User: Which surface of this CARD domain-containing protein does the nanobody cover?

Target: MMRLERRQLLDRNLIDLSREMDVDNVLLYLQSKGIFPDLVVDKVLVSEVKSSGSATAQRVAIVRAVKSRGDKAYDALFRALLYARQSHLAELLRPLLDESVLQTM

Starting nanobody: EVQLVESGGGLVQAGGSLRLFCAASGFTFRYSIMAWLRQAPGKRREWVALITRRGYTEYAKSVKDRFTISRDNAKNTVSLQMNSLKPEDTAIYFCAKVYLGPGGSRRSWGQGTQVTVSS

A model of the two together, with the target as the first chain:
């Protein structure tokens, strides 16, 4: 489980993340890095079907899944947002990044 | 080109059964989540049933225990067995796919097949 302060930061920024996140590129990145197995990716894709095509529902599902996959997923979400060229969203996560992630940037 | 062709609709009495079929082409079927949606006159299109790549199924509450979704990866088909039909099930039924690939996730559906349940 992800540590509490990271989960709380994601919750505080959920509105911005749910409005703007590039679902497809973030999902592709998290799958390619082994953060999201196929079952998790399918669960996110299913949320769109059940919500009549709402991208907001997919974005909320991604944040929820990241919170459930530990602290490694927090750092991976930051990198996924950079991969998707959404640095303004990535910056929301910067205060609680692992120092090692900051050094490799 | 992605093509989804629904068939099997028709007129049936309340309490009756129908089986819908969807023939799929133009994409790698076994890597897709497949779904059935429906749209009644004057209403929004709503989700009915889905089946994942691994065969897990989910159903809307209104059709659970009456409808069964299945897929045949060898024939690139998905079907919907509809039992104990009610007038409220009257709608155009659409086969849909959801696929995540290099161009991102894509949702497509066909032209639909009409199901009419008379009382």

Reply: It covers a mostly helical patch, where the target's hydrophobic Leu27, Leu45, Val46 and Val49 lie among the charged Asp24, Asp38, Asp42 and Lys50. Numbering is sequential along each chain, with no antibody scheme. All structures and outcomes here are computed predictions, plausible but untested by measurement.

User: With the starting nanobody as the baseline, what do p.Ile33Val, p.Arg53Lys and p.Gly104Arg do to it?

Reply: Predicted affinity decreases. In the baseline, Ile33 of CDR1 rests against target Asp42 and Leu45, while Arg53 of CDR2 forms a salt bridge with target Asp42 and hydrogen-bonds to the Asp38 backbone. Lysine may not manage both links, but the mutant cannot be placed reliably enough to tell.

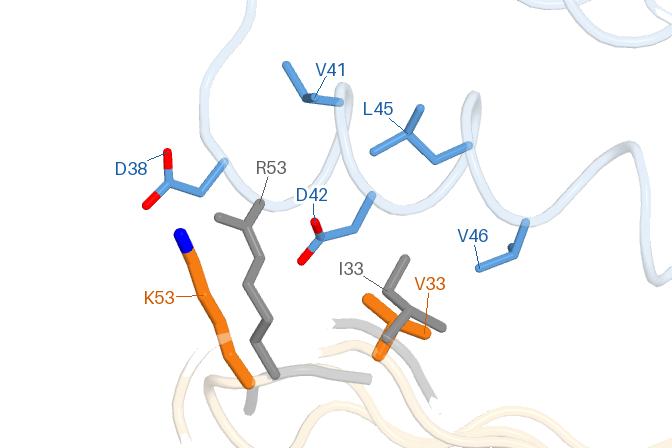
Changes p.Arg53Lys and p.Ile33Val near target Asp38, Asp42 and Leu45, with old side chains gray, new ones orange and target residues blue. Throughout, dashed lines are the polar contacts of just the one model drawn; the description keeps to bonds found in a majority of the models.

User: What about p.Ser32Tyr, p.Ile33Val and p.Tyr56Ile?

Reply: This mutant is predicted to weaken binding greatly. Binder Ser32 and Tyr56 have no stable target contacts to lose, and the new binding geometry is uncertain, so contacts leave the drop unexplained.

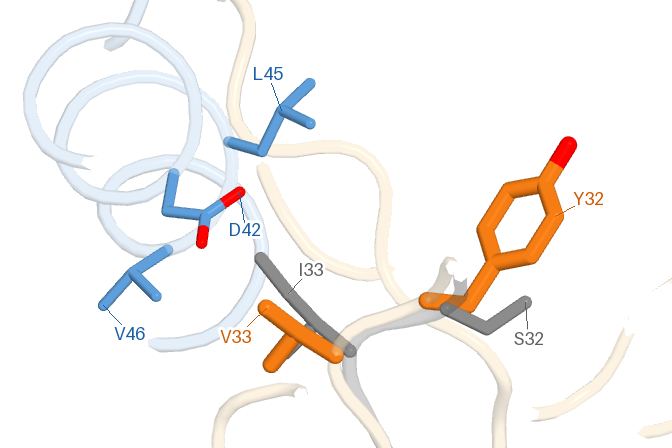
Changes p.Ile33Val and p.Ser32Tyr, overlaid on the baseline pose, near target Asp42, Leu45 and Val46.

User: And p.Ile33Val with p.Tyr56Thr and p.Gly103Leu?

Reply: The combination is computed to be unfavorable. Of these binder positions, only 33 steadily touches the target beforehand, and no dependable pose emerges afterward. Replacing Gly103 could restrict how CDR3 bends, though its effect is not isolated.

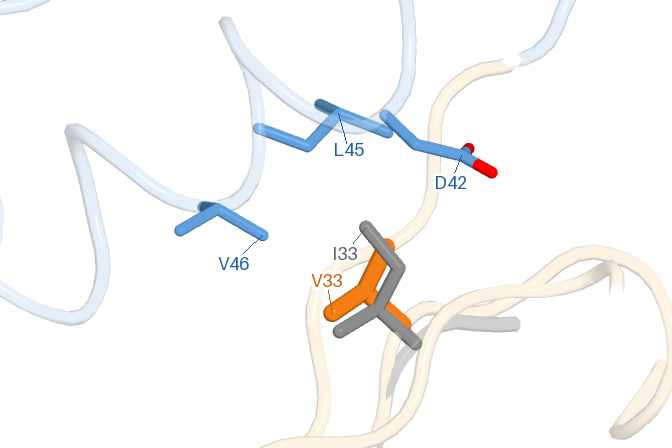
Change p.Ile33Val beside target Asp42, Leu45 and Val46.

User: How do p.Glu58Arg, p.Val98Met and p.Leu100His fare?

Reply: Predicted affinity decreases sharply. Glu58 of CDR2 pairs with target Lys50, which arginine would probably repel. In CDR3, Val98 lies against target Leu45, and Leu100 against target Asp24 and Leu27. Added length or polarity may disturb that packing, but the new contacts are unresolved.

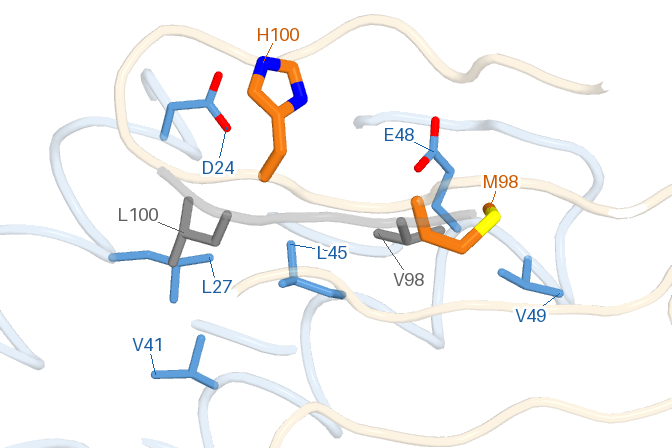
Changes p.Leu100His and p.Val98Met near target Asp24, Leu27 and Leu45.

User: What happens with p.Ile33Lys and p.Leu100Arg?

Reply: They are predicted to weaken binding substantially. Both put a charge where the binder's hydrocarbon side chains meet target Leu45 and Leu27. Burying those charges is probably costly, although the mutant has no trustworthy pose.

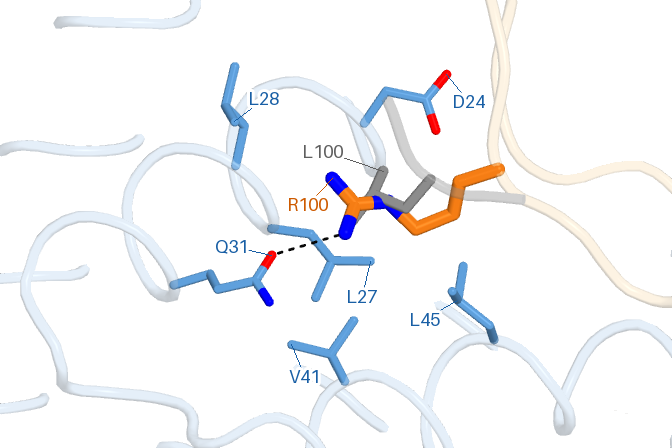
Change p.Leu100Arg near target Asp24, Leu27 and Leu28.

User: What about p.Ile33Val, p.Pro102Glu and p.Ser105Ile?

Reply: Predicted affinity increases greatly, and this mutant becomes the baseline. In CDR3, Ser105 only grazes target Asp24, whereas Ile105 makes a backbone hydrogen bond to it and nestles against target Leu27, Leu45 and Glu48. Binder Val33 keeps target Leu45 and exchanges Asp42 for Val46, while binder Glu102 just brushes target Leu28.

Covering two leucines with isoleucine is a plausible source of the gain, but the three changes arrive together and share the credit.

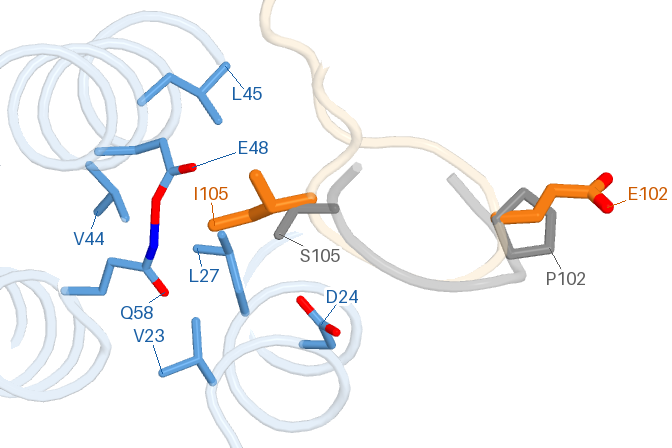
Changes p.Ser105Ile and p.Pro102Glu with target Asp24, Leu27, Leu45 and Glu48.

User: From that baseline, what do p.Glu58Asp and p.Ile105Thr do?

Reply: The pair is computed to be highly unfavorable. Aspartate shortens the binder's reach toward target Lys50, and threonine offers less hydrophobic surface to target Leu27 and Leu45. Either could matter, since the mutant's placement is uncertain.

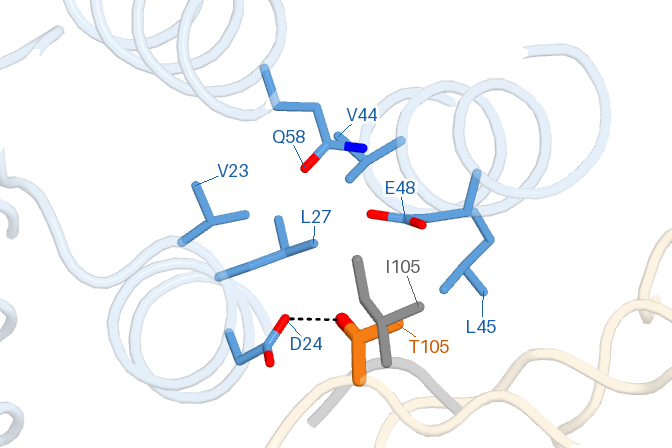
Change p.Ile105Thr among target Asp24, Leu27, Leu45 and Glu48.

User: And p.Val33Asn, p.Ala35Tyr and p.Gly104Asn?

Reply: Predicted affinity decreases steeply. Binder Val33 sits on target Leu45 and Val46, a likely mismatch for polar asparagine. Binder Ala35 skims target Val49, and binder Gly104 skims target Asp24 and Leu28. Larger residues may crowd these spots, though no reliable pose confirms it.

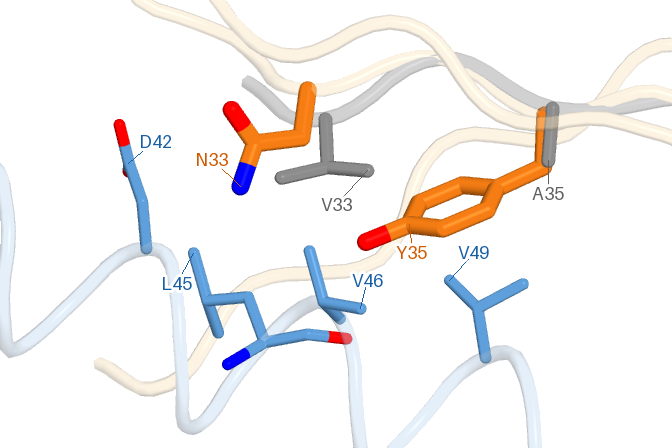
Changes p.Val33Asn and p.Ala35Tyr, overlaid on the baseline pose, near target Leu45, Val46 and Val49.

User: How about p.Tyr99Asn, p.Leu100Phe and p.Ile105Pro?

Reply: These CDR3 changes are predicted to weaken binding markedly. Phe100 keeps leucine's contacts with target Leu27, Leu28 and Val41 and adds Gln31 and Leu45, while binder position 99 stays peripheral. However, Pro105 loses all of isoleucine's steady contacts. Proline constrains the backbone and lacks an amide hydrogen, which may outweigh the extra aromatic packing.

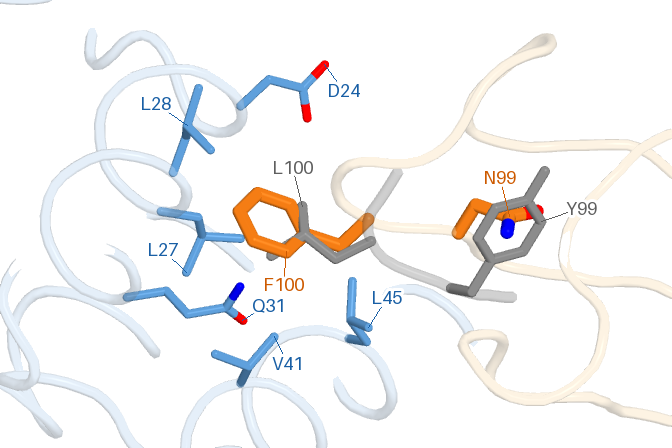
Changes p.Leu100Phe and p.Tyr99Asn near target Leu27, Leu28, Gln31 and Leu45.

User: What follows from p.Tyr99Trp, p.Glu102Pro and p.Arg107Lys?

Reply: Predicted affinity decreases. In CDR3, Lys107 retains the salt bridge to target Glu48 but loses arginine's packing against it, which may contribute. Binder positions 99 and 102 make only glancing contact before and after.

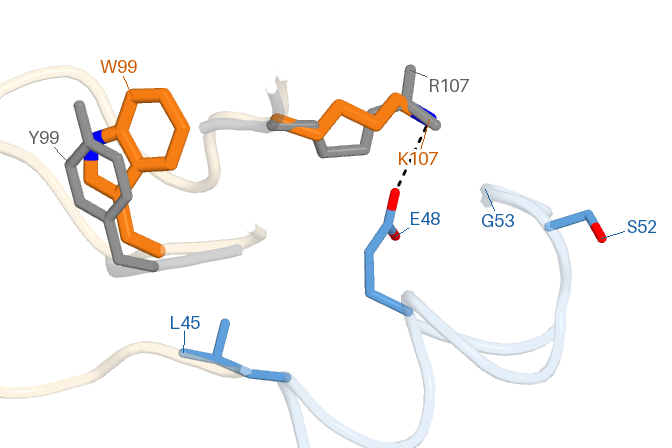
Changes p.Arg107Lys and p.Tyr99Trp near target Leu45 and Glu48.

User: What about p.Val98Thr and p.Gly103Arg?

Reply: This mutant is predicted to strengthen binding, so both changes join the baseline. Binder Thr98, shaped much like valine, keeps the contacts with target Leu45, Glu48 and Val49. Binder Arg103, like glycine, only brushes target Asp24 and Leu28. A hydroxyl and a positive charge may suit these partly acidic surroundings, but the unchanged contacts do not explain the gain.

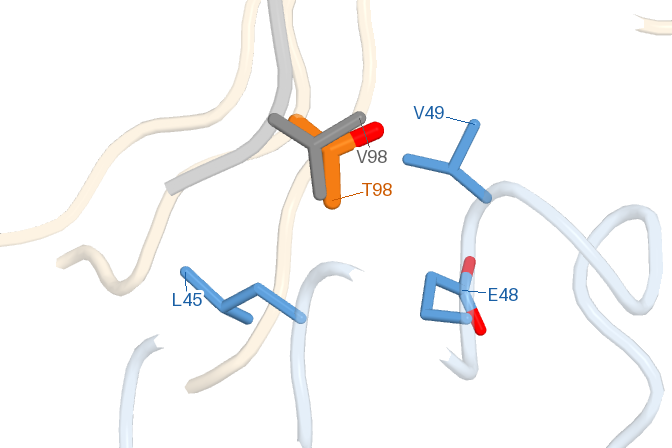
Change p.Val98Thr beside target Leu45, Glu48 and Val49.

User: How do p.Arg30Lys, p.Tyr31Trp and p.Arg107Pro compare with that baseline?

Reply: They are computed to be strongly unfavorable. In CDR1, Arg30 forms a salt bridge with target Asp38, and Tyr31 hydrogen-bonds to the same residue while lying against target Gln31 and Val41. Tryptophan lacks tyrosine's hydroxyl, and proline could distort CDR3, but the resulting arrangement is unclear.

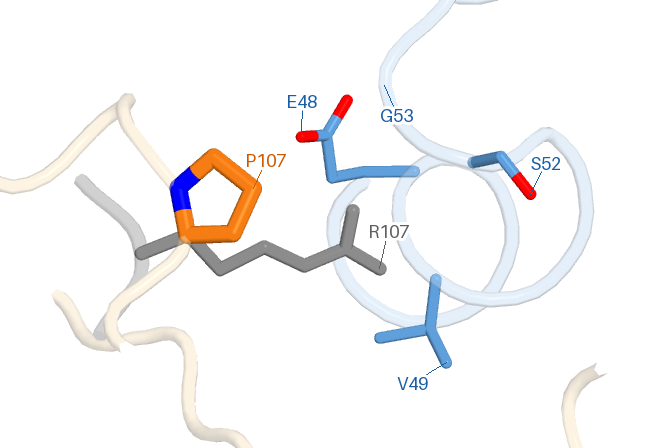
Change p.Arg107Pro, overlaid on the baseline pose, near target Glu48, Ser52 and Gly53.

User: And p.Gly101Asp with p.Arg107Gly?

Reply: Predicted affinity decreases greatly. Binder position 101 still grazes target Leu28, while Gly107 gives up arginine's light contacts with target Glu48, Ser52 and Gly53. Elsewhere, binder Glu58 loses its packing against target Lys50, and binder Thr98 trades packing for a hydrogen bond with target Glu48. A less positive CDR3 may suit this acidic area poorly.

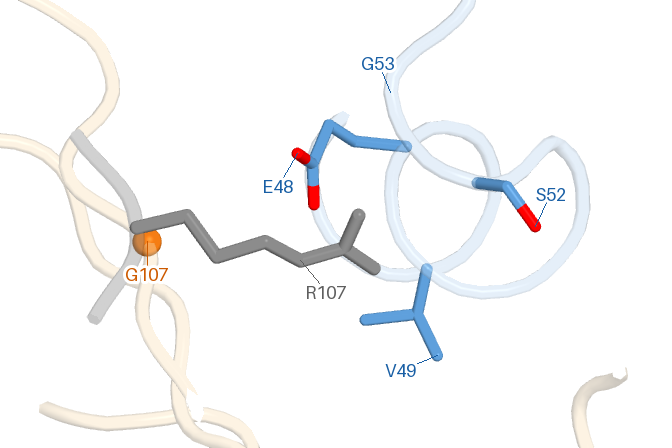
Change p.Arg107Gly near target Glu48, Ser52 and Gly53.

User: What do p.Val33Trp and p.Thr98Ile do?

Reply: Together they are predicted to weaken binding severely. Both baseline residues fit against target Leu45 and Val49. The mutant has no well-defined pose, but its bulkier side chains, particularly tryptophan, may hold the binder away from the helix.

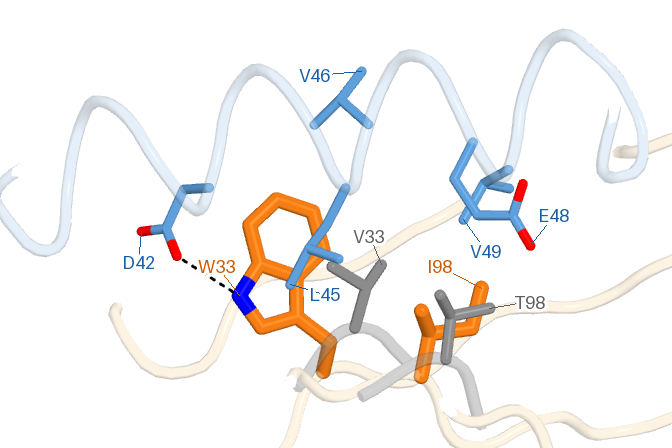
Changes p.Val33Trp and p.Thr98Ile near target Leu45, Val46, Glu48 and Val49.

User: How about p.Arg103Val and p.Arg107Trp?

Reply: This mutant is computed to be very unfavorable. Binder Trp107 gains packing against target Glu48 and Val49, and framework Trp47 also reaches Val49. Yet binder Thr98 stops packing against both, instead hydrogen-bonding to Glu48, and binder Ile105 loses its Glu48 contact. Position 103 remains marginal. The new ring may displace its neighbors, and removing two positive charges may also hurt.

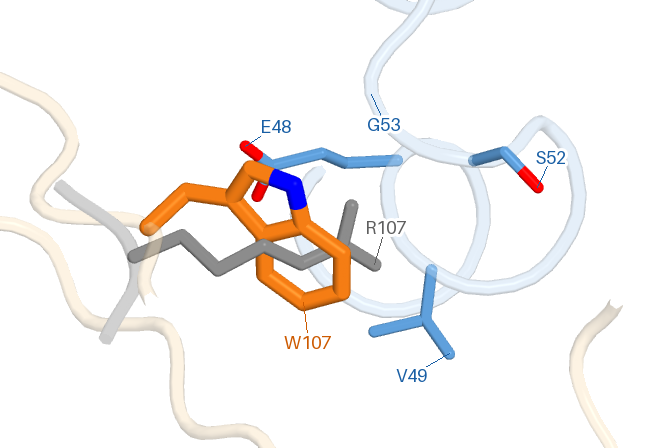
Change p.Arg107Trp beside target Glu48 and Val49.

User: What happens with p.Tyr31Phe, p.Arg54Gly and p.Gly104Ala?

Reply: There is a large decrease in predicted affinity. In the baseline, target Asp38 takes a hydrogen bond from binder Tyr31 and a salt bridge from Arg54 of CDR2. Removing the hydroxyl and the charge probably costs it two partners, though the pose is uncertain and binder Ala104 could contribute.

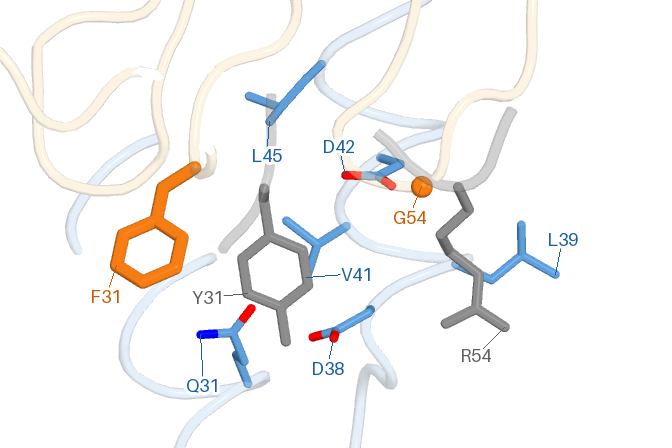
Changes p.Tyr31Phe and p.Arg54Gly near target Gln31, Asp38 and Val41.

User: And p.Glu58Asp, p.Thr98Arg and p.Arg107Val?

Reply: They are predicted to weaken binding considerably. Binder Asp58 still pairs with target Lys50. Binder Arg98 gains a salt bridge to target Glu48 but leaves Leu45, while binder Val107 makes no stable contact and binder Ile105 loses target Glu48. The new charge pair may not repay the lost packing.

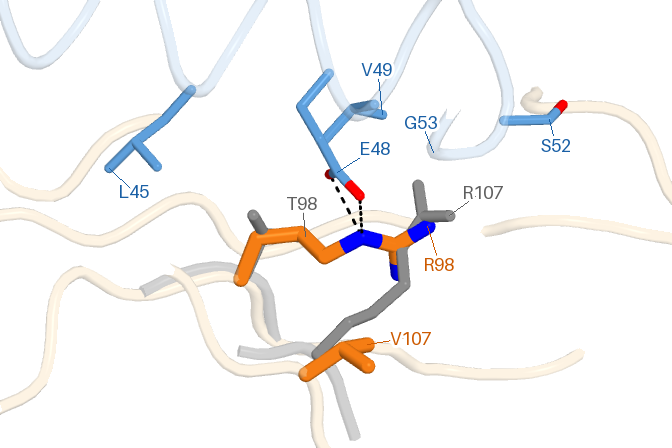
Changes p.Thr98Arg and p.Arg107Val near target Leu45, Glu48 and Val49.

User: What about p.Tyr31Leu and p.Glu58Trp?

Reply: Predicted affinity decreases sharply. Leucine cannot supply tyrosine's hydrogen bond to target Asp38, nor tryptophan the salt bridge to target Lys50. Losing both polar links is a likely cause, although the new contacts cannot be assigned.

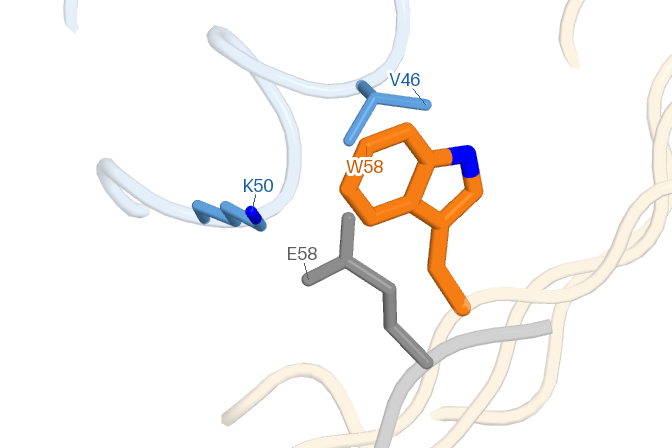
Change p.Glu58Trp near target Val46 and Lys50.

User: Which design is best overall?

Reply: It is the baseline carrying p.Ile33Val, p.Val98Thr, p.Pro102Glu, p.Gly103Arg and p.Ser105Ile. Its predicted affinity is far above that of the start, and its interface is modelled with confidence.

Final nanobody: EVQLVESGGGLVQAGGSLRLFCAASGFTFRYSVMAWLRQAPGKRREWVALITRRGYTEYAKSVKDRFTISRDNAKNTVSLQMNSLKPEDTAIYFCAKTYLGERGIRRSWGQGTQVTVSS

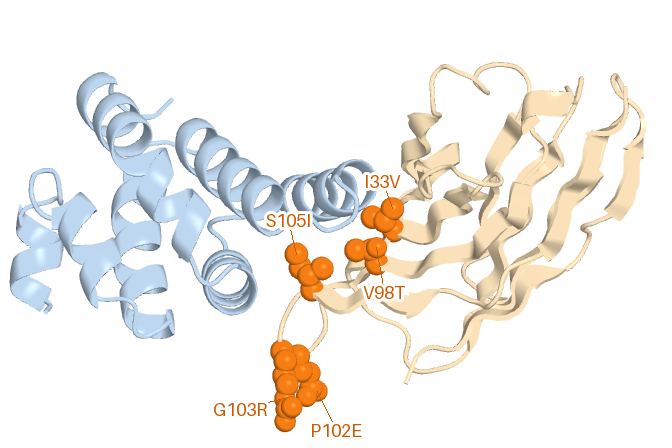
The final complex, with the target pale blue, the binder pale orange and side chains that differ from the start as orange spheres.

User: What does this target want from a binder?

Reply: The predictions favor close-fitting cover for its hydrophobic patch. Binder Leu100 covers target Leu27 and Leu28, and binder Ile105 spans target Leu27 and Leu45. The binder's compact, branched Val33 and Thr98 meet target Leu45 and Val49, while its Trp47 and Leu50 lie against target Lys50.

Around that patch, they favor complementary polar groups: binder Arg30, Tyr31 and Arg54 for target Asp38, binder Glu58 for target Lys50, binder Arg106 for target Asp24, and binder Arg107 near target Glu48.

Because every mutant combines changes, rules for single positions remain inferences. Still, the predictions argue against bulk or charge at binder positions 33 and 98, polar residues or proline at 105, stripping arginines from CDR3, and removing the partners of target Asp38 and Lys50.